Designing a nanobody against an actinomycete DUF4913 protein

A surface that mixes aromatic rings with acidic side chains poses two chemical problems at once. The rings need close-fitting nonpolar cover, while the carboxylates need water or polar partners. A nanobody faces this mixture at a largely helical site on a DUF4913 domain-containing protein from Actinomycetes.

Target sequence, possibly one domain of the protein: MTGTEPTDEEPEFFFADVFVFVSDYLAQMIRRRVNGASATWCPQWWEHPEAGARLSALWLAWEHLRKDPALGMSTWWLHHADPHLRVLMDADSGPFAACSPKDGHTAYPFDPLPVAPRPS

Starting nanobody: QVQLVESGGGLVQAGGSLRLSCAASGSTSGIALMGWYRQAPGKQRDFLAVIYRSGKTDYADSVKGRFTISRDNAKNTAYLQMNSLKVEDTAVYYCAAIDLSGGFNHYWGQGTQVTVSS

Structure prediction before any mutation:
């Protein structure tokens, strides 16, 4: 049947959600210098809305690209993981700039981007 | 469109126990994480515990062994069992949820006061 319309099938995910993806896969795989001049990380990454959105997108790209055994993971690293991680882990301008693996999550020190009131 | 309501706070003697509840209502099927935080006067809001949809949990070091987070999926409710309470646990306790429907959405309850007397 479902060759034409797989309407009663749920999407097949290897990881149940982004939280499992980060804790069981991404965080276990990334072994880099953090707390240095250029890179940092937040153990409570979900406290940062931008990080939540970027990591959710990264997880879903992983779920799609893992199905291509030839180029999927190379594409995922070069086009998705590297750009997102570069932004997230930037110790100067990234969303984790006030946080560190050692000291943990620090309440975000910056306000939301200002937006002018919408014209009536 | 998730609303969170905390209950179970109050006054308790040091060494005592309390169980906090956080009921989620509205469009709750996308909730992937529920958590508890607290804020004492003049301090930053502190992470205490989270429970994932999978049932996995994680705790702040300061409450490990004393606090237990749990979840009742049928009632869309998270619980925080707090044992061996100390005066330093006095704070407003907040429930939080992260909903993955349509993105990555944060929701907070309005808080419930816990006061531990010596």

Every structure and outcome here is a computational prediction, untested by experiment. Residues are numbered sequentially along each chain, not by an antibody scheme.

At the start, the nanobody's A32, L33, Y52, I98 and F104 gather around target F19, and its L33, V50, I98 and F104 lie against target W46. Nanobody Y37 hydrogen-bonds to target E47. Every swap is in the nanobody, and each candidate is made from and compared with the parent, the best design so far.

1. What does A32→L do in CDR1? Result: It is predicted to diminish binding sharply. Alanine rests against target F19, but with leucine no reliable complex emerges. The space may suit a methyl group and be too tight for a longer, branched side chain.

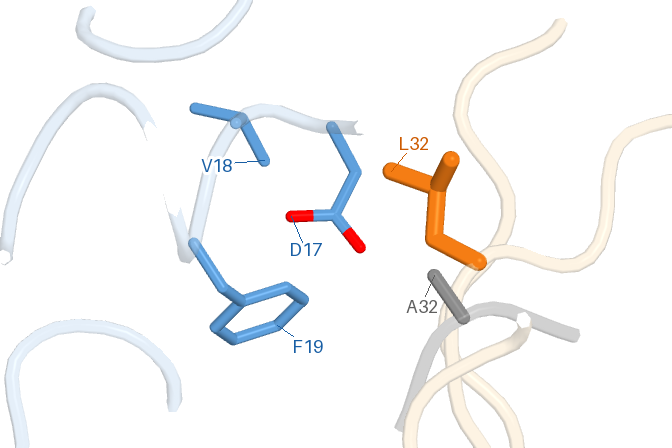
A32→L near target D17, V18 and F19, with the old side chain gray, the new one orange and target residues blue. In every panel, a dashed line is a polar contact in that particular model; only those that persist from model to model count as bonds in the text.

2. How does F104→R in CDR3 fare? Result: The candidate ranks far lower. The phenylalanine sits among target V18, F19, W45, W46 and G52, and the arginine version has no dependable placement. A charged group is probably a poor substitute for a ring in this nonpolar hollow.

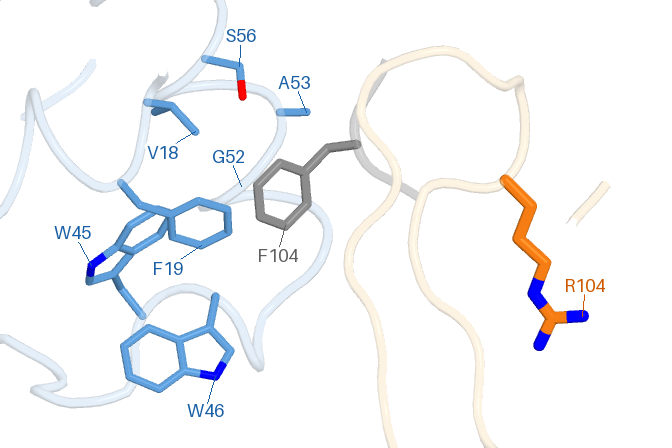
F104→R laid onto the parent's pose, near target V18, F19, W45 and W46.

3. What follows from Y52→F in CDR2? Result: It is predicted to boost binding, and the candidate becomes the parent. Tyrosine lies against target F19. Without the hydroxyl, the ring also reaches target W46, although nanobody V50 loses its packing there. The less polar ring may settle more easily against this aromatic pair.

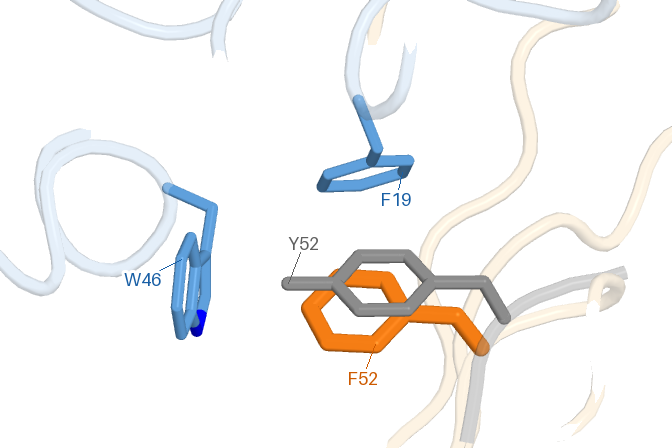
Y52→F beside target F19 and W46.

4. What happens with A32→L + I98→N + F104→N, across CDR1 and CDR3? Result: The candidate is predicted to bind much worse. All three original residues touch target F19, and I98 and F104 also cover target W46. No trustworthy pose remains. Polar amides seem ill suited to these rings, but A32→L is very damaging alone, so their share cannot be judged.

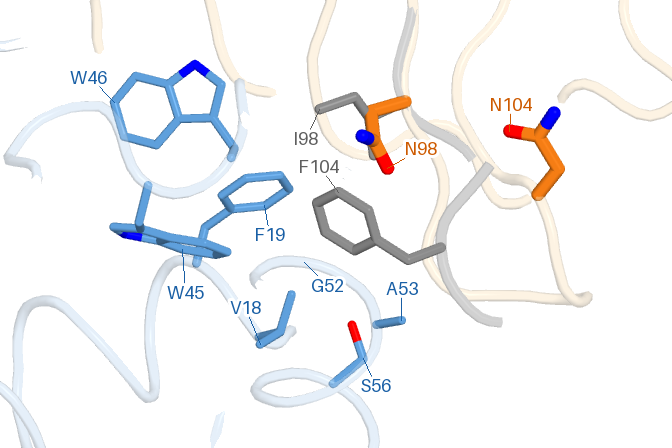
I98→N and F104→N laid onto the parent's pose, near target V18, F19, W45 and W46.

5. How does G30→R in CDR1 compare? Result: It is expected to reduce affinity greatly. Glycine has no lasting contact with the target. Arginine forms a salt bridge with target E10, but the nanobody's pose shifts. The new ion pair may not repay the disturbance to the original fit.

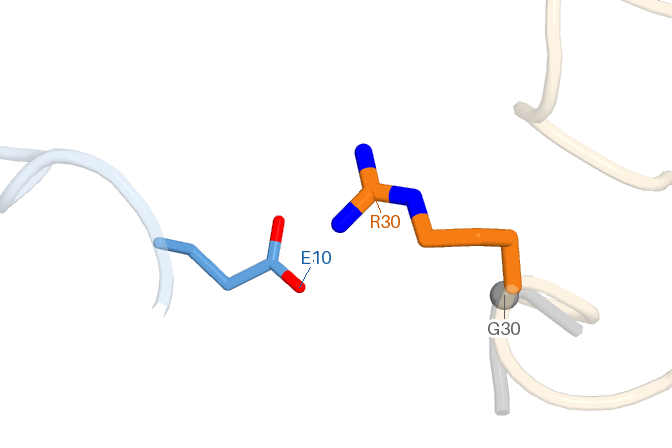
G30→R with target E10.

6. What is the effect of F52→L in CDR2? Result: The candidate ranks lower. Leucine keeps the contact with target F19 but gives up the one with target W46. With nanobody V50 only grazing that tryptophan, thinner coverage of its ring is a plausible cause.

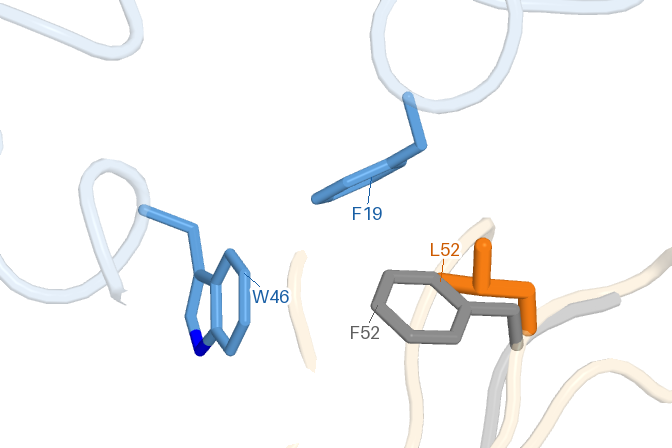
F52→L beside target F19 and W46.

7. Where does F104→L in CDR3 leave the design? Result: It is predicted to bind far worse. The ring's contacts with target V18, F19, W45, W46 and G52 give way to an uncertain pose. Since leucine is also nonpolar, the hollow seems to need the size or flat shape of phenylalanine as well.

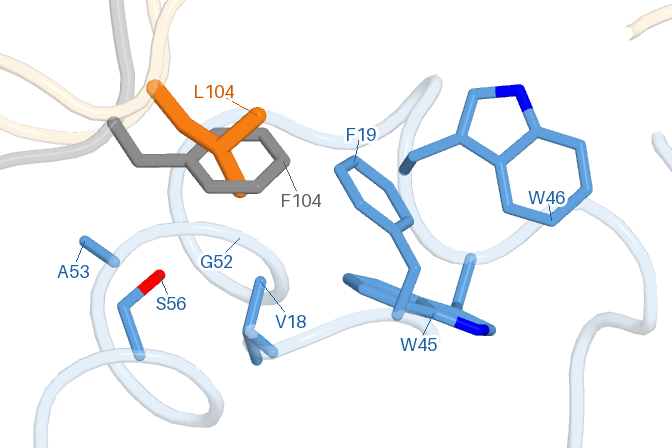
F104→L near target V18, F19, W45, W46 and G52.

8. What does H106→F do in CDR3? Result: It is predicted to diminish binding severely. Histidine hydrogen-bonds to the backbone of target W46, whereas phenylalanine only brushes target W46 and E47. Nanobody A32 gains a contact with target D17, but the likely problem is a ring that offers nothing polar beside a backbone group and a carboxylate.

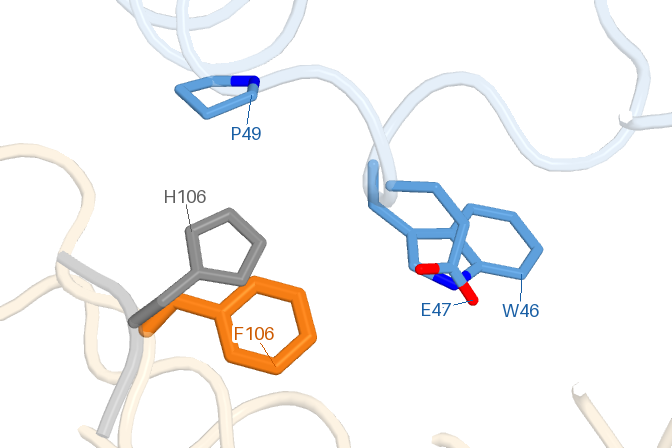
H106→F near target W46, E47 and P49.

9. How does A32→R + V50→G + F104→N, one swap in each CDR, perform? Result: The candidate ranks much lower. In the parent, A32 touches target F19, V50 skims target W46 and F104 fills the hollow. The new complex cannot be placed with confidence. Crowding at 32 and loss of the ring at 104 are both plausible causes, but no swap is isolated.

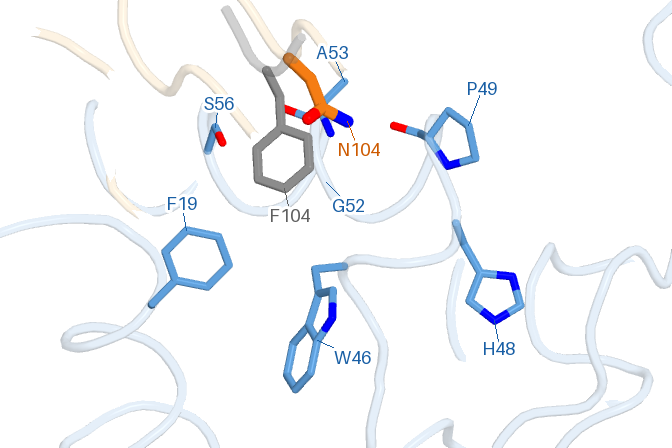
F104→N laid onto the parent's pose, near target F19, W46, G52 and S56.

10. What comes of G103→A in CDR3? Result: It is expected to reduce affinity steeply. Glycine makes only glancing contact with target S56, yet alanine leaves the pose unresolved. So little contact does not explain the loss. Glycine may permit a backbone turn that positions the neighboring F104.

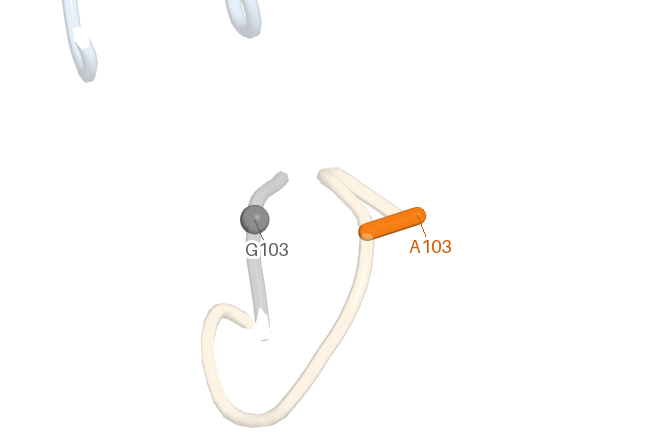
G103→A, with no target residue close enough to be drawn.

11. How does L33→F in CDR1 turn out? Result: The candidate ranks about level with the parent and is not kept. Both side chains lie against target F19 and W46, and nanobody A32 picks up target D17. The position appears to have room for a ring without profiting from it.

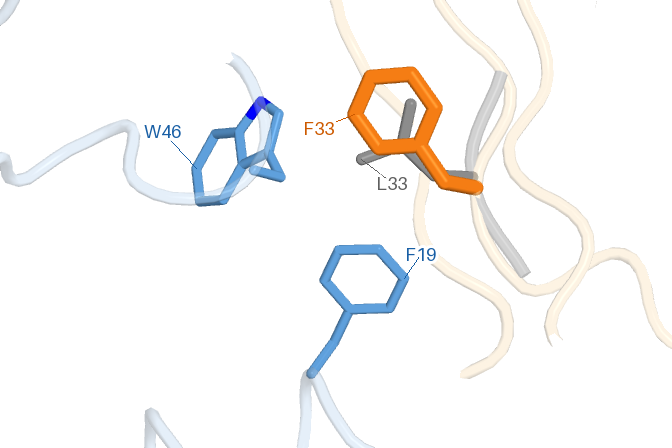
L33→F beside target F19 and W46.

12. What is the effect of H106→K in CDR3? Result: It is expected to enhance affinity, and it joins F52 in the new parent. A salt bridge with target E47 replaces the hydrogen bond to the backbone of target W46. Lysine's flexible reach and positive charge probably suit this acidic edge. Nanobody A32 also gains target D17, but that happens in candidates 8 and 11 without any improvement.

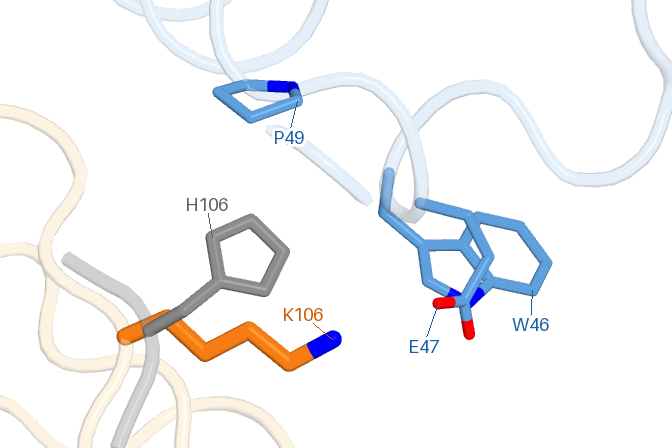
H106→K near target W46, E47 and P49.

13. What happens with A32→M in CDR1? Result: The candidate is predicted to bind much worse. Methionine touches target D17 and F19 just as alanine does, so the contacts alone give no explanation. Taken with the leucine result, this suggests a space too small for even a flexible larger side chain.

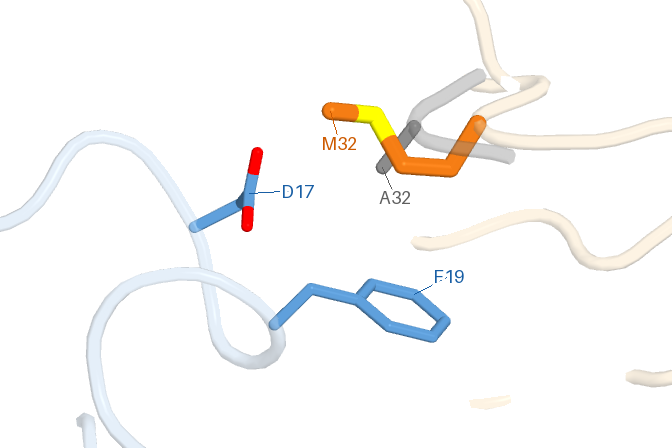
A32→M beside target D17 and F19.

14. How does F52→W in CDR2 fare? Result: It ranks far lower. Tryptophan still meets target F19 and W46, but nanobody A32 loses target D17. The bulkier double ring may nudge the neighboring CDR1 loop out of its fit.

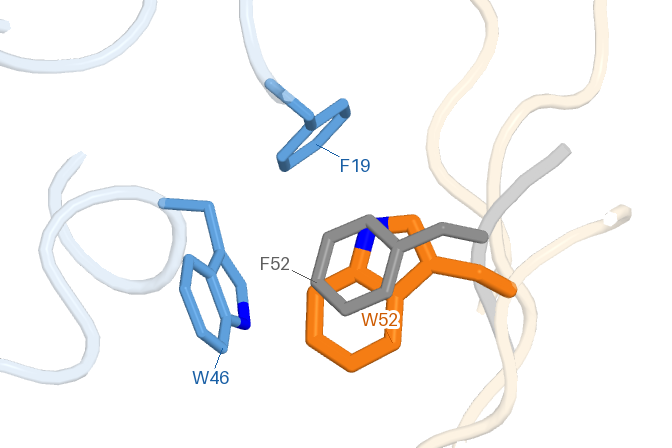
F52→W beside target F19 and W46.

15. What does G103→Y do in CDR3? Result: It is predicted to diminish binding. Glycine's faint touch on target S56 disappears, and tyrosine finds no steady partner. The penalty is milder than alanine's against an earlier parent, so bulk alone is an unlikely cause. Both results fit a loop that prefers glycine's backbone freedom.

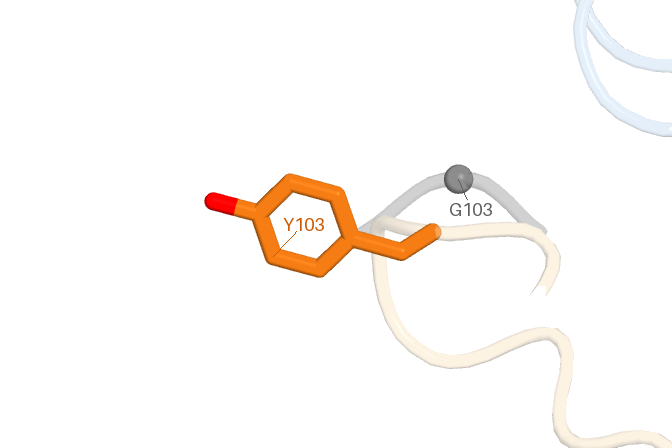
G103→Y, with no target residue close enough to be drawn.

16. What follows from F52→E + D99→S + S101→A, in CDR2 and CDR3? Result: The candidate is predicted to bind better, and all three swaps enter the parent. Glutamate keeps the contact with target F19 and gives up target W46, which nanobody V50 covers again. It also brings a negative charge near target D17, normally a liability. Positions 99 and 101 have no steady target contact before or after, though they might affect the loop's shape. The contacts do not explain the gain, and no single swap can be credited.

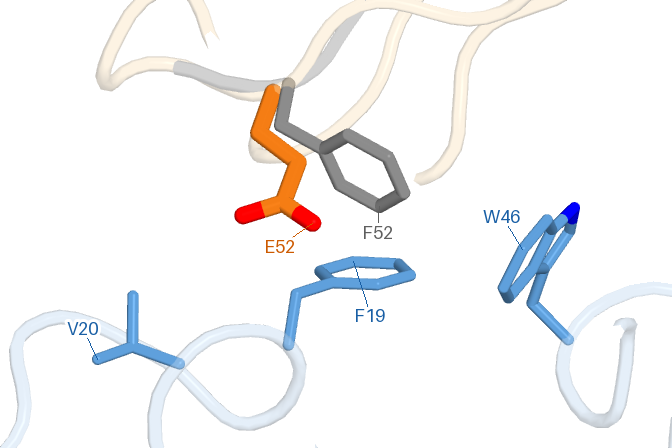
F52→E near target F19, V20 and W46.

17. How does L33→I in CDR1 compare? Result: It is expected to reduce affinity greatly. Isoleucine still touches target F19 and W46, but nanobody A32 loses target D17 and nanobody E52 loses target F19. Leucine and phenylalanine both branch farther from the backbone, so isoleucine's earlier branch may be what unsettles the neighbors.

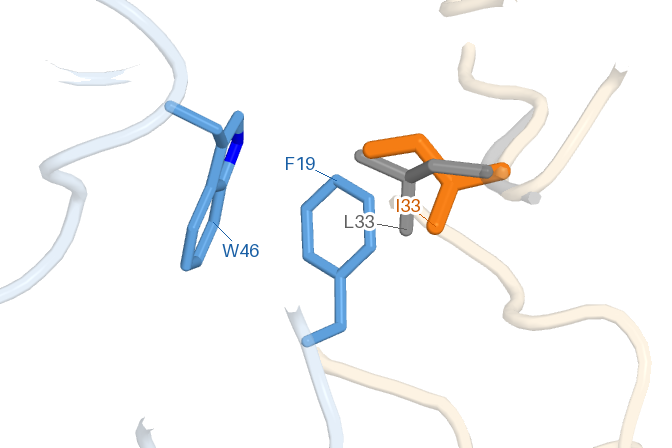
L33→I beside target F19 and W46.

18. What comes of D58→F in CDR2? Result: It is predicted to boost binding and is carried forward. Aspartate scarcely reaches target W46, whereas phenylalanine lies against both target Q44 and W46. Replacing a carboxylate with a ring probably extends the nonpolar cover over the tryptophan.

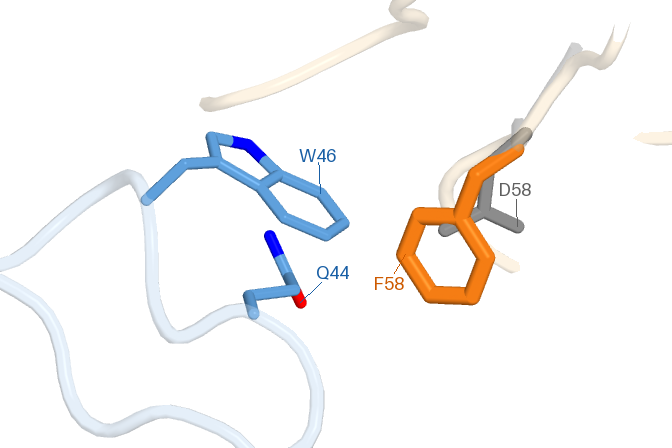
D58→F beside target Q44 and W46.

19. What does R53→K do in CDR2? Result: Predicted binding is essentially unchanged, and the parent stays. Arginine only grazes target D17, and lysine makes no lasting contact. The swap preserves the charge, and that marginal contact seems to matter little.

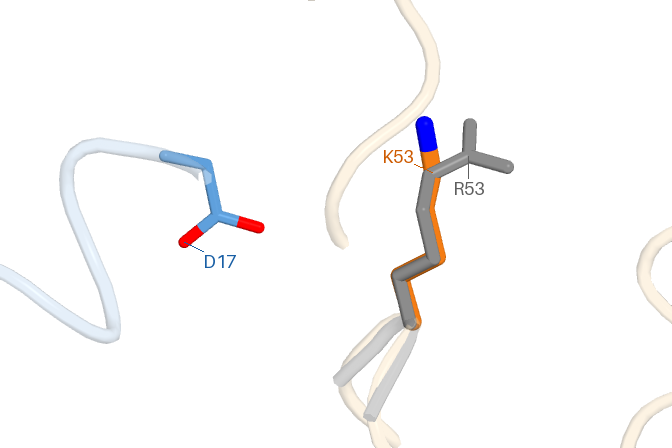
R53→K near target D17.

The best design overall is candidate 18, which ranks far higher than the start and has a confidently predicted interface. Relative to the start, it carries Y52→E + D58→F + D99→S + S101→A + H106→K.

Final nanobody: QVQLVESGGGLVQAGGSLRLSCAASGSTSGIALMGWYRQAPGKQRDFLAVIERSGKTFYADSVKGRFTISRDNAKNTAYLQMNSLKVEDTAVYYCAAISLAGGFNKYWGQGTQVTVSS

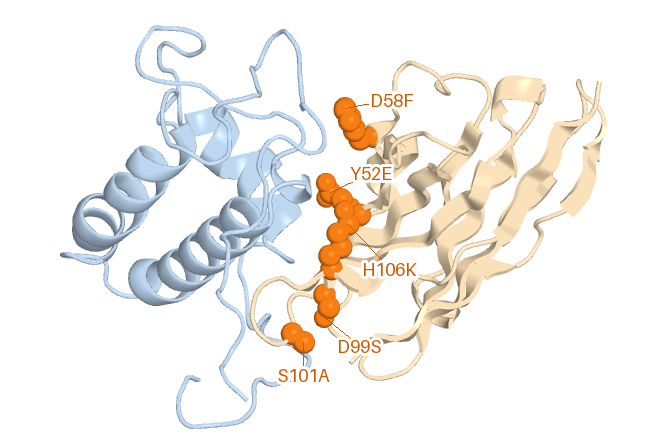
The whole final complex, with the target pale blue, the nanobody pale orange and side chains that differ from the start shown as orange spheres.

The predictions favor a binder that fits closely around target F19 and W46. Nanobody F104 appears central, filling the hollow they form with target V18, W45, G52 and S56. Nonpolar support comes from nanobody L33, V50 and I98, with L100 against target D17 and V18 and F58 against target Q44 and W46. Position 33 accepts leucine or phenylalanine, while 32 is best left as alanine. At 52, phenylalanine outranks tyrosine, leucine and tryptophan, and glutamate is supported only together with S99 and A101.

At the polar edge, the predictions favor lysine at 106, pairing with target E47 alongside the hydrogen bond from nanobody Y37. In the final model, framework residues add further contacts: nanobody F47 meets target Q44, and nanobody Q44 and R45 meet target Y108.

The predictions argue against enlarging nanobody position 32, putting isoleucine at 33 or tryptophan at 52, removing the ring at 104, and placing a nonpolar ring at 106. They also favor keeping glycine at 103 and avoiding arginine at 30, where a new salt bridge comes with a shifted pose.